# Fitting a nanobody to a bacterial DUF5071 protein

The surface this nanobody covers, on a bacterial DUF5071 domain-containing protein, is a mix of loops and helices. In one part, a lysine lies near a pair of tryptophans. In another, a tyrosine and a further tryptophan sit on a helix, with acidic residues nearby.

Target sequence: MRNKSIILPKDKFDLEICKNLQNLSDELFLEVTSELLTWLQDGNWPIFPEIIKLFIAKQDIAMDEISKVFNTNNVIWQYWILSELYPRLTAKNKMLINKQLEKFFNKLSLKEEKDEDDMNVIELLPFILNKKI

Starting nanobody: QVQLVESGGGLAKPGGSLRLSCVATGTTFKGRDLGWYRQAPGKDRELVAEILSGGRTTYADSVKGRFTISRDDAKNAVYLQMSDLKSEDTAVYYCNIEKRPSRTVRGPTTNYWGQGTRVTVSS

In silico complex, binder last:
């Protein structure tokens, strides 16, 4: 029987709930990984820093869900993952996602109509992939 | 300059429905959090519903199950579908956008408001 005691943030201001989530077991975190990851869609949400901290700590079991972000059309979400989470991944976890990011970069670079958000990601990715730091 | 124009208000009977619309010029809705607020005579403005840039919605307890917020970023519009209207829903309804200088920069947000659309639910 799965435990339904996991209390998730209801809105972008639920900071205390997010602080308590730092105590999740790996098993419980896996049940809610994809929902929690959606709280990284905007770096200006008050709960974003706590959610980032959680994903840094749980990165070894989160890489499959993190990689799925780059299959979406949400470029701003992708930007915040690349700018705030990727630099804090271990070298092993970066290697798990780098080939997908290269494919993602190539696809985005060939897009005929690019907006400001597309360009922010396009400008960021060479530094991330070339430097590996 | 940012301008928000609400429409769709009017007179409704209890149990009836209305659909509010808000269209923006001078900014885009994509990537931004949007909301509907209301202010009844003699009361403070209160949140009715919010829809975040990723589509997640939040509702005031008094309207849950009766109102639905939605967005159409291609049309630069946000909507409030109101069903099962009650007399306590009588208010001026305001569209809101939270805007910051860039969607990829951390910093303070600025709230922009429309002039409002009146909803009256007659007893």
């Amino acid at each position: 029987m799965r435990n339904k005691s996991i209390i998730l943030p209801k809105d972008k201001f639920d900071l205390e709930i997010c602080k308590n989530l730092q105590n999740l077991s790996d098993e419980l975190f896996l049940e809610v990984t994809s929902e929690l990851l959606t709280w990284l869609q905007d770096g200006n949400w008050p709960i974003f820093p706590e959610i980032i901290k959680l994903f840094i700590a749980k990165q070894d079991i989160a890489m499959d869900e993190i990689s799925k972000v780059f299959n979406t059309n949400n470029v701003i979400w992708q930007y915040w993952i690349l700018s705030e989470l990727y630099p804090r991944l271990t070298a092993k976890n970066k290697m798990l996602i780098n080939k997908q990011l290269e494919k993602f970069f190539n696809k985005l670079s060939l897009k005929e109509e690019k907006d400001e958000d597309d360009m922010n990601v396009i400008e960021l990715l060479p530094f991330i992939l070339n430097k590996k730091i | 300059q940012v301008q928000l124009v609400e429409s769709g208000g009017g007179l409704a009977k209890p149990g009836g429905s209305l659909r509010l619309s808000c269209v923006a010029t001078g900014t885009t809705f994509k990537g931004r959090d949007l909301g509907w607020y209301r202010q009844a005579p003699g009361k403070d403005r209160e949140l009715v519903a919010e829809i975040l840039s990723g589509g997640r919605t939040t509702y005031a307890d008094s309207v849950k199950g009766r109102f639905t917020i939605s967005r159409d970023d291609a049309k630069n519009a946000v909507y409030l579908q109101m069903s099962d209207l009650k007399s306590e829903d009588t208010a001026v309804y305001y569209c809101n956008i939270e805007k910051r200088p860039s969607r990829t920069v951390r910093g303070p947000t600025t709230n922009y408001w429309g002039q409002g659309t009146r909803v009256t639910v007659s007893s």

Every structure and ranking here comes from computer prediction, with nothing measured at the bench. Residues are numbered sequentially along each chain, without an antibody numbering scheme.

At the start, the binder's D33, E50 and E98, drawn from its loops CDR1, CDR2 and CDR3 respectively, form salt bridges with target K12. CDR2 also covers target W39 and W45, while CDR3 runs past target N44 to Y79, W80 and D117. Each new design is made from the best design so far and compared with it.

## The loops around target K12 and W80

Q: What do L52G in the binder's CDR2 and S102F and R103T in its CDR3 do?

A: The design ranks lower, and its placement on the target is uncertain. Glycine removes the side chain that rests against target K12, W39 and W45, and threonine cannot replace the salt bridge from binder R103 to target D117. Phenylalanine adds bulk where serine only grazes target E116. Any of these could contribute.

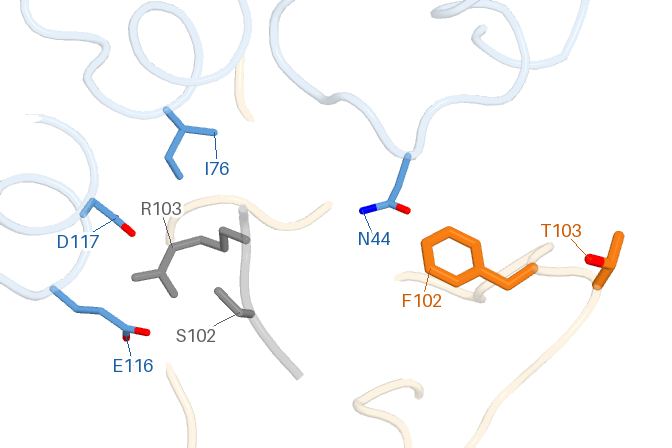
R103T and S102F overlaid on the earlier pose near target N44, I76, E116 and D117, with old side chains gray, new ones orange and target residues blue. Throughout, dashed lines are the polar contacts of just the one model drawn; the text follows the consensus of the predictions, so the two can differ.

Q: How does the binder fare with D33E in CDR1 plus E50K and R56E in CDR2?

A: It ranks far lower, with no dependable pose. Binder E50 pairs with target K12, and binder R56 with target E35, so reversing their charges probably turns attraction into repulsion. D33E keeps its charge but lengthens another partner of K12.

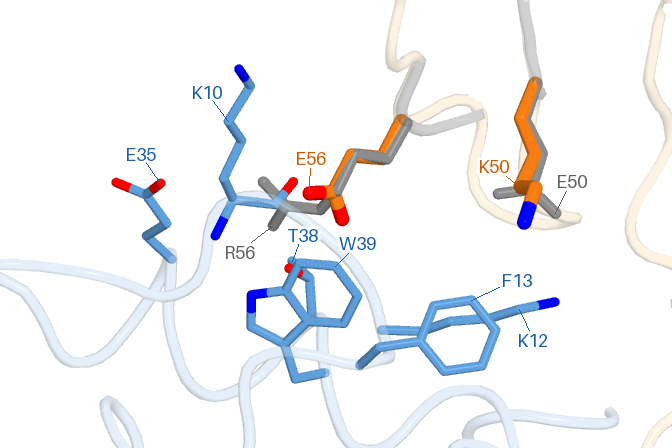
R56E and E50K laid onto the earlier pose, with target K12, E35, T38 and W39.

Q: What about T57K in CDR2 with V105R in CDR3?

A: The ranking is essentially unchanged, so the starting design stays. Binder position 57 has no consistent contact with either side chain. Position 105 keeps its backbone hydrogen bond to target N44, which may be why arginine is tolerated.

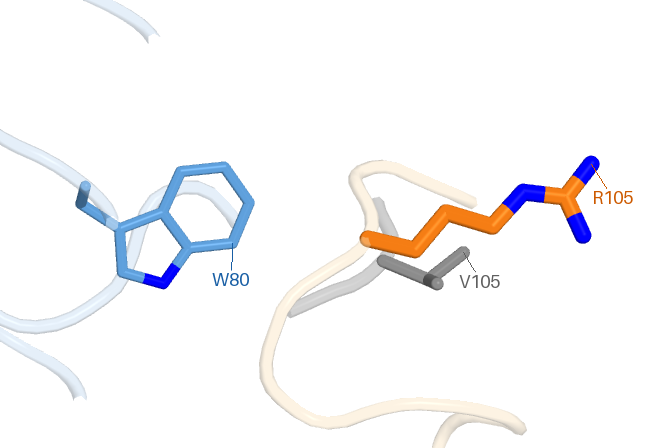
V105R beside target W80.

Q: What does R106S in CDR3 do alone?

A: It lowers the ranking, and the model no longer places the binder reliably. Binder R106 lies against target W80. Arginine's long chain and flat, charged tip suit an aromatic face, and serine is probably too short to stand in.

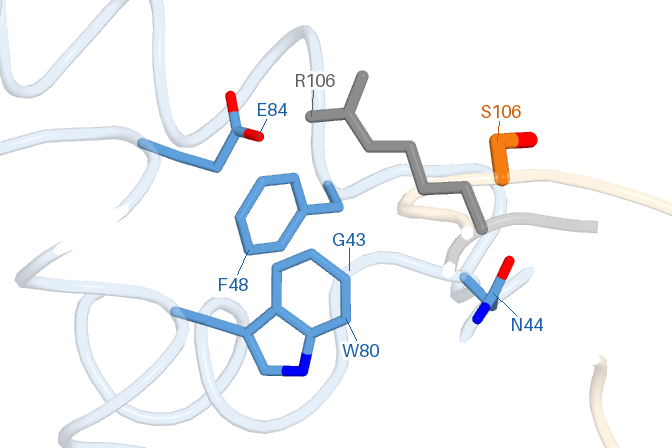
R106S overlaid on the earlier pose, among target G43, N44, F48, W80 and E84.

Q: What follows from K30H and D33F in CDR1, with R56Y in CDR2?

A: This design ranks far lower and has no trustworthy pose. The original side chains form salt bridges with target D115, K12 and E35, respectively. Replacing them with largely uncharged rings plausibly spoils both charge pairing and fit, though the effects cannot be separated.

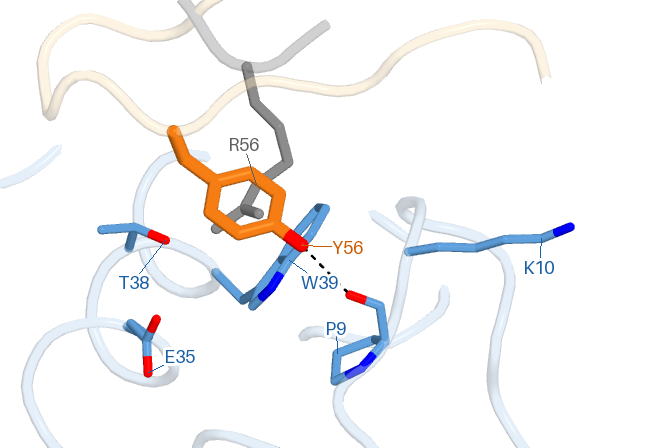
R56Y near target K10, E35, T38 and W39.

Q: Does T104V in CDR3 move the ranking?

A: It stays about level, and the substitution is not kept. Valine resembles threonine in shape and still sits against target Y79 and N120. The hydrogen bond to N120 disappears, as does the packing of binder R103 against target I76, suggesting that the hydroxyl is dispensable.

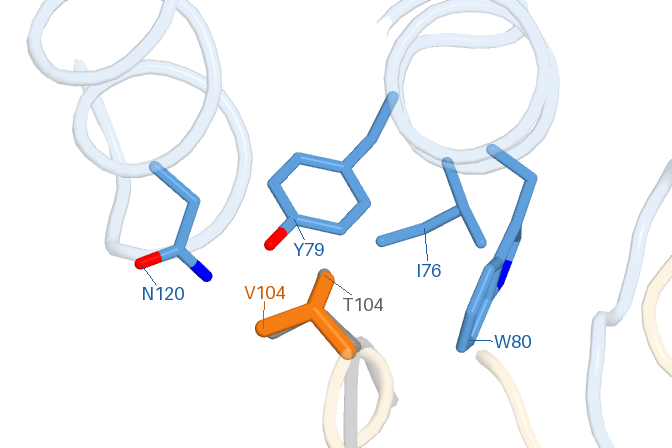
T104V with target I76, Y79, W80 and N120.

Q: What if T104D in CDR3 comes with L52I in CDR2?

A: The pair ranks far lower, leaving the binding geometry unresolved. Aspartate brings a charge to the spot against target Y79 and N120, where shedding water may be costly. Isoleucine branches closer to the backbone than leucine and could also disturb the fit against target W39 and W45.

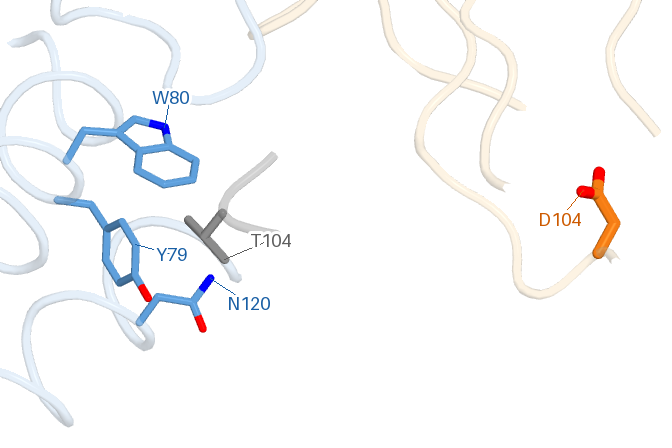
T104D placed on the earlier pose beside target Y79, W80 and N120.

Q: How does L52Y in CDR2 do alongside E98Q and G107N in CDR3?

A: It ranks far lower, and no convincing complex emerges. Glutamine removes a charge that pairs with target K12. Binder G107 makes a backbone hydrogen bond to target N44, perhaps in a conformation that favors glycine. Tyrosine enlarges the side chain against target K12, W39 and W45, but its own effect is hidden among the others.

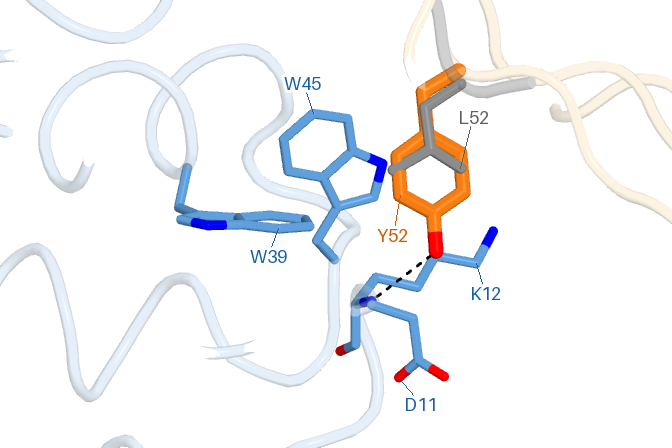
L52Y with target D11, K12, W39 and W45.

Q: And L52F in CDR2 with V105H in CDR3?

A: The ranking falls a long way, with the pose in doubt. Phenylalanine puts a rigid ring where leucine meets target K12, W39 and W45, while histidine changes a residue whose backbone bond goes to target N44. Since position 105 accepts arginine, suspicion leans toward L52F, but neither substitution is tested alone.

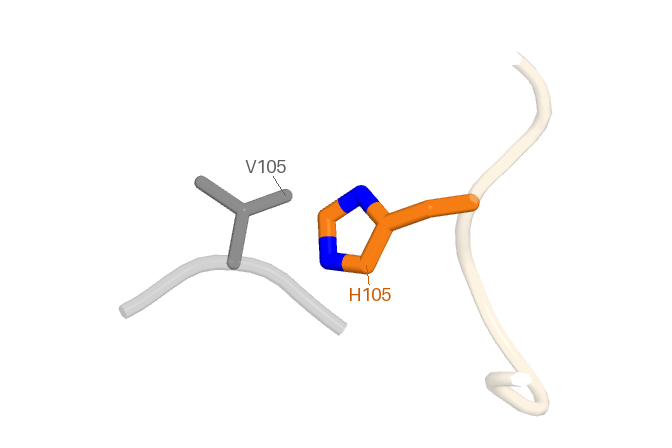
V105H overlaid on the earlier pose, with no target residue near enough to draw.

## Contacts with target W39, D11 and Y79

Q: What happens with R56I alone in CDR2?

A: The design ranks about the same, and the start remains the best design so far. Arginine's salt bridge to target E35 and hydrogen bond to T38 give way to isoleucine's packing against target T38, W39 and W45. Nonpolar contact appears to compensate for the polar bonds.

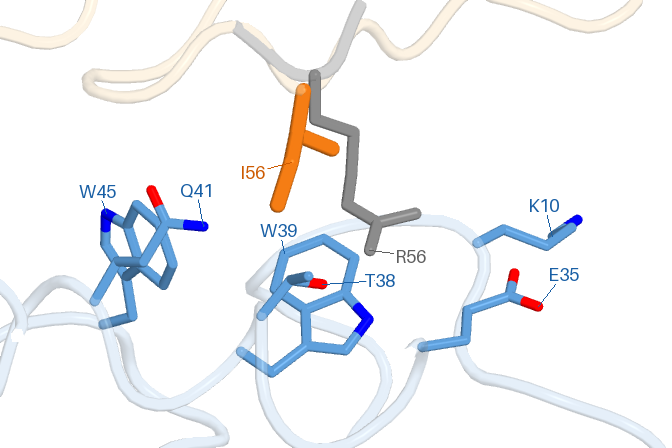
R56I among target E35, T38, W39 and W45.

Q: What does T58V in CDR2 do together with T104V in CDR3?

A: This ranks higher and becomes the best design so far. Binder T58 only brushes target K10 and D11, whereas valine settles against D11. Binder V104 keeps its packing with target Y79 and N120, losing the N120 hydrogen bond and gaining a backbone one to Y79. Because T104V alone is neutral, the gain likely comes from T58V or from the pairing.

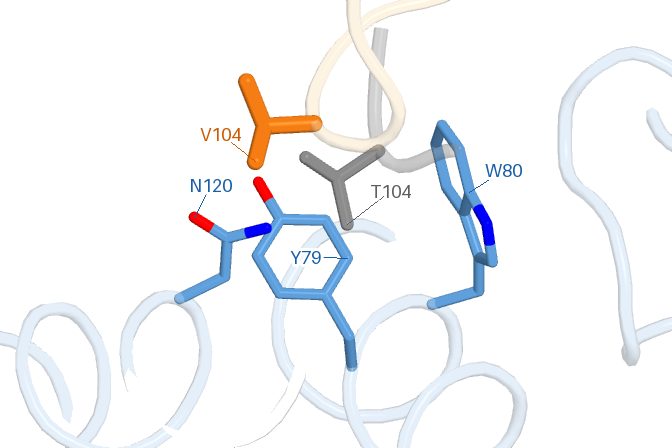
T104V beside target Y79, W80 and N120.

Q: With those valines in place, what does V105T in CDR3 do?

A: The ranking rises, and threonine is carried forward. In the preceding design, binder V105 makes only glancing contact with target N44 and W80, while T105 has a backbone hydrogen bond to N44. The similarly shaped but more polar side chain may help position the loop, although the contacts do not show how.

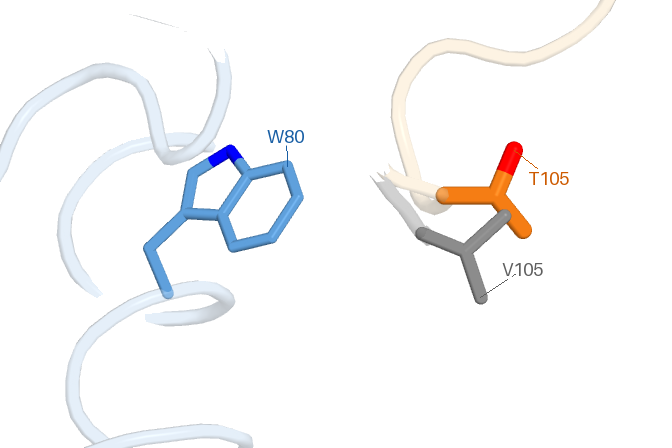
V105T next to target W80.

## CDR2 against the target's tryptophans

Q: How do L52Y and S53G, neighbors in CDR2, fare together?

A: They rank higher, and both are kept. Tyrosine retains leucine's contacts with target K12, W39 and W45, reaches D11, and hydrogen bonds to the backbone of K12. Glycine gives up only serine's faint contacts with target Q41, D42 and W45.

A ring with a polar tip seems well suited to this partly aromatic, partly polar site. The earlier drop with L52Y may therefore reflect E98Q or G107N, although the rest of the binder also differs.

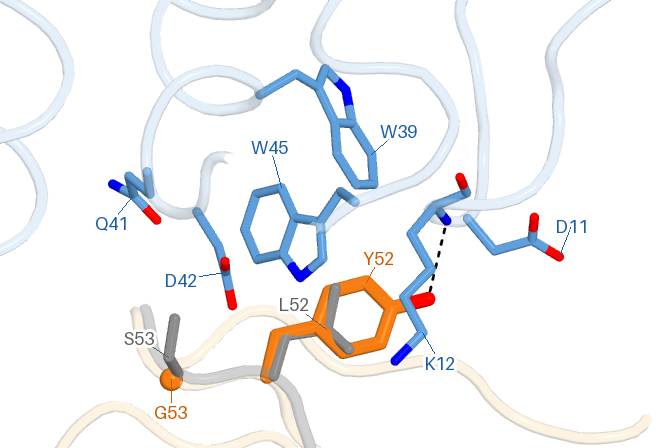
L52Y and S53G with target D11, K12, W39, Q41, D42 and W45.

Q: What if Y52L and V104T restore the binder's original residues at those positions?

A: The design ranks far lower. Leucine still touches target W39 and W45 but loses D11 and K12. Threonine regains its hydrogen bond to target N120. Among other shifts, binder K30 loses a salt bridge to target D117 and binder R106 gains one to target E84. Losing tyrosine looks the likelier cause, but it is not isolated.

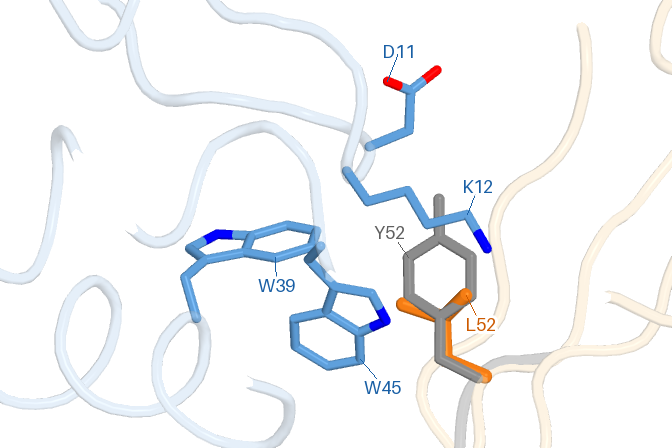
Y52L beside target D11, K12, W39 and W45.

Q: How about Y52L and V58N in CDR2, with V104I in CDR3?

A: This also ranks far lower. Leucine again holds only target W39 and W45, and asparagine scarcely reaches target D11. Binder E50 loses its bridge to target K12 and sits near the like-charged D11. Binder I104 stays against target Y79 and N120 without the backbone bond. A looser fit around target D11 and K12 is a plausible explanation.

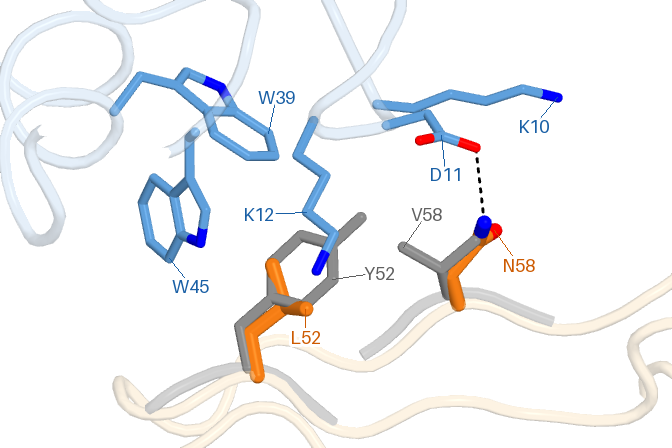
Y52L and V58N near target K10, D11, K12, W39 and W45.

## The arginines facing target E35, D42 and D117

Q: What comes of Y52S and R56E in CDR2, plus R100N in CDR3?

A: The result ranks far lower and cannot be placed with confidence. Serine removes the ring against the target's tryptophans, and glutamate puts a negative charge where arginine pairs with target E35. Binder R100 bridges to target D42 and leans on N44, a role the shorter, neutral asparagine is unlikely to fill.

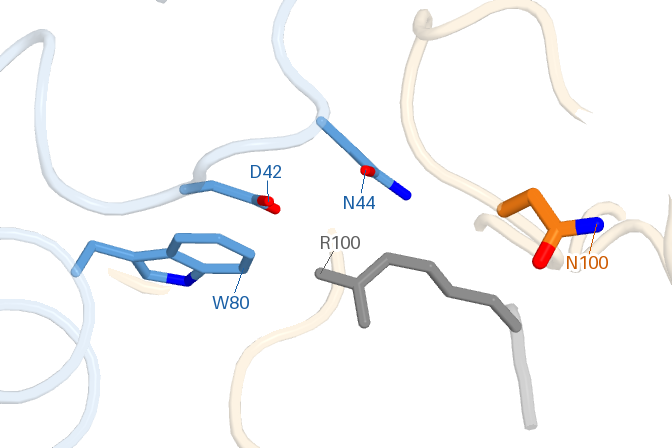
R100N superimposed on the earlier pose, with target D42, N44 and W80.

Q: Where do R56Y and V58Q in CDR2, with R103Y in CDR3, leave the design?

A: Far lower in the ranking, and without a settled pose. Tyrosines cannot reproduce the arginines' salt bridges to target E35 and D117, and glutamine is longer and more polar than the valine against target D11. Since R56I is tolerated, losing the E35 bridge is probably not the whole explanation.

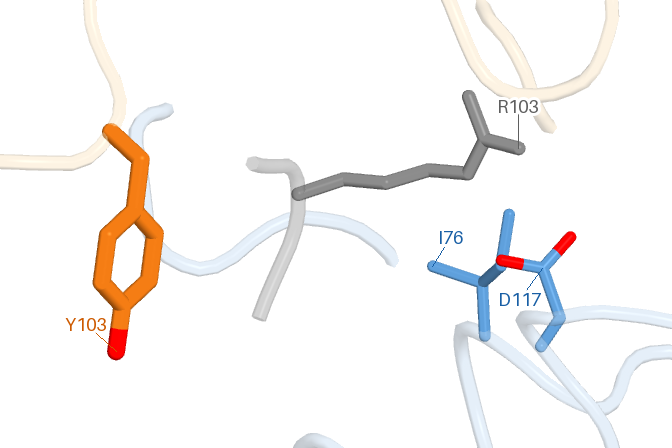
R103Y laid onto the earlier pose near target I76 and D117.

Q: What about G53S and R56I in CDR2, with V104I in CDR3?

A: The design ranks higher, and all three are kept. Binder I56 trades polar bonds for packing against target T38, W39 and W45, and S53 lightly touches target Q41 and W45. Binder I104 rests on target Y79 and N120 without valine's backbone bond.

Elsewhere, binder K30 meets target I76 as binder R103 leaves it, binder R106 gains a bridge to target E84, and binder E50 loses its bridge to target K12. R56I alone is neutral in the starting design, so no single substitution can take the credit.

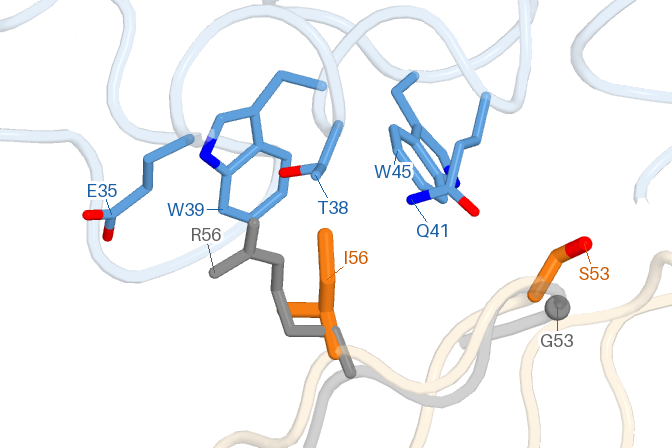
R56I and G53S with target E35, T38, W39, Q41 and W45.

## The whole interface

That last design is the best overall. It ranks far higher than the start, has a confidently predicted interface, and carries L52Y, R56I, T58V, T104I and V105T.

Final nanobody: QVQLVESGGGLAKPGGSLRLSCVATGTTFKGRDLGWYRQAPGKDRELVAEIYSGGITVYADSVKGRFTISRDDAKNAVYLQMSDLKSEDTAVYYCNIEKRPSRITRGPTTNYWGQGTRVTVSS

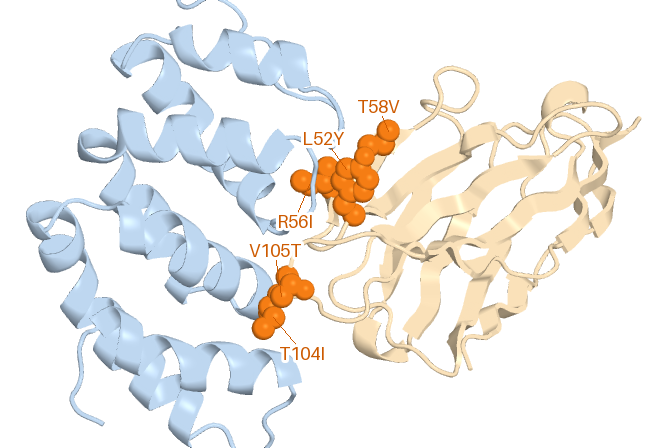
The final complex, with the target pale blue, the binder pale orange and side chains that differ from the start as orange spheres.

In CDR2, the predictions favor tyrosine at binder position 52, covering target D11, K12, W39 and W45 while bonding to the K12 backbone. Valine suits position 58, and either isoleucine or arginine suits 56. In CDR3, they favor valine or isoleucine at 104 against target Y79 and N120, and threonine at 105, although its bond to target N44 does not persist in the final model.

Charged and polar contacts surround this packing. Binder D33 and E98 pair with target K12, and binder K30 with target D115 and D117. The binder's R100, R103 and R106 meet target D42, D117 and E84, respectively, while binder G107 makes a backbone bond to target N44.

The predictions disfavor serine at binder position 106. On the less direct evidence of combined substitutions, they also argue against shrinking position 52, placing an acid at 56 or 104, putting a polar amide at 58, or removing several charged partners at once.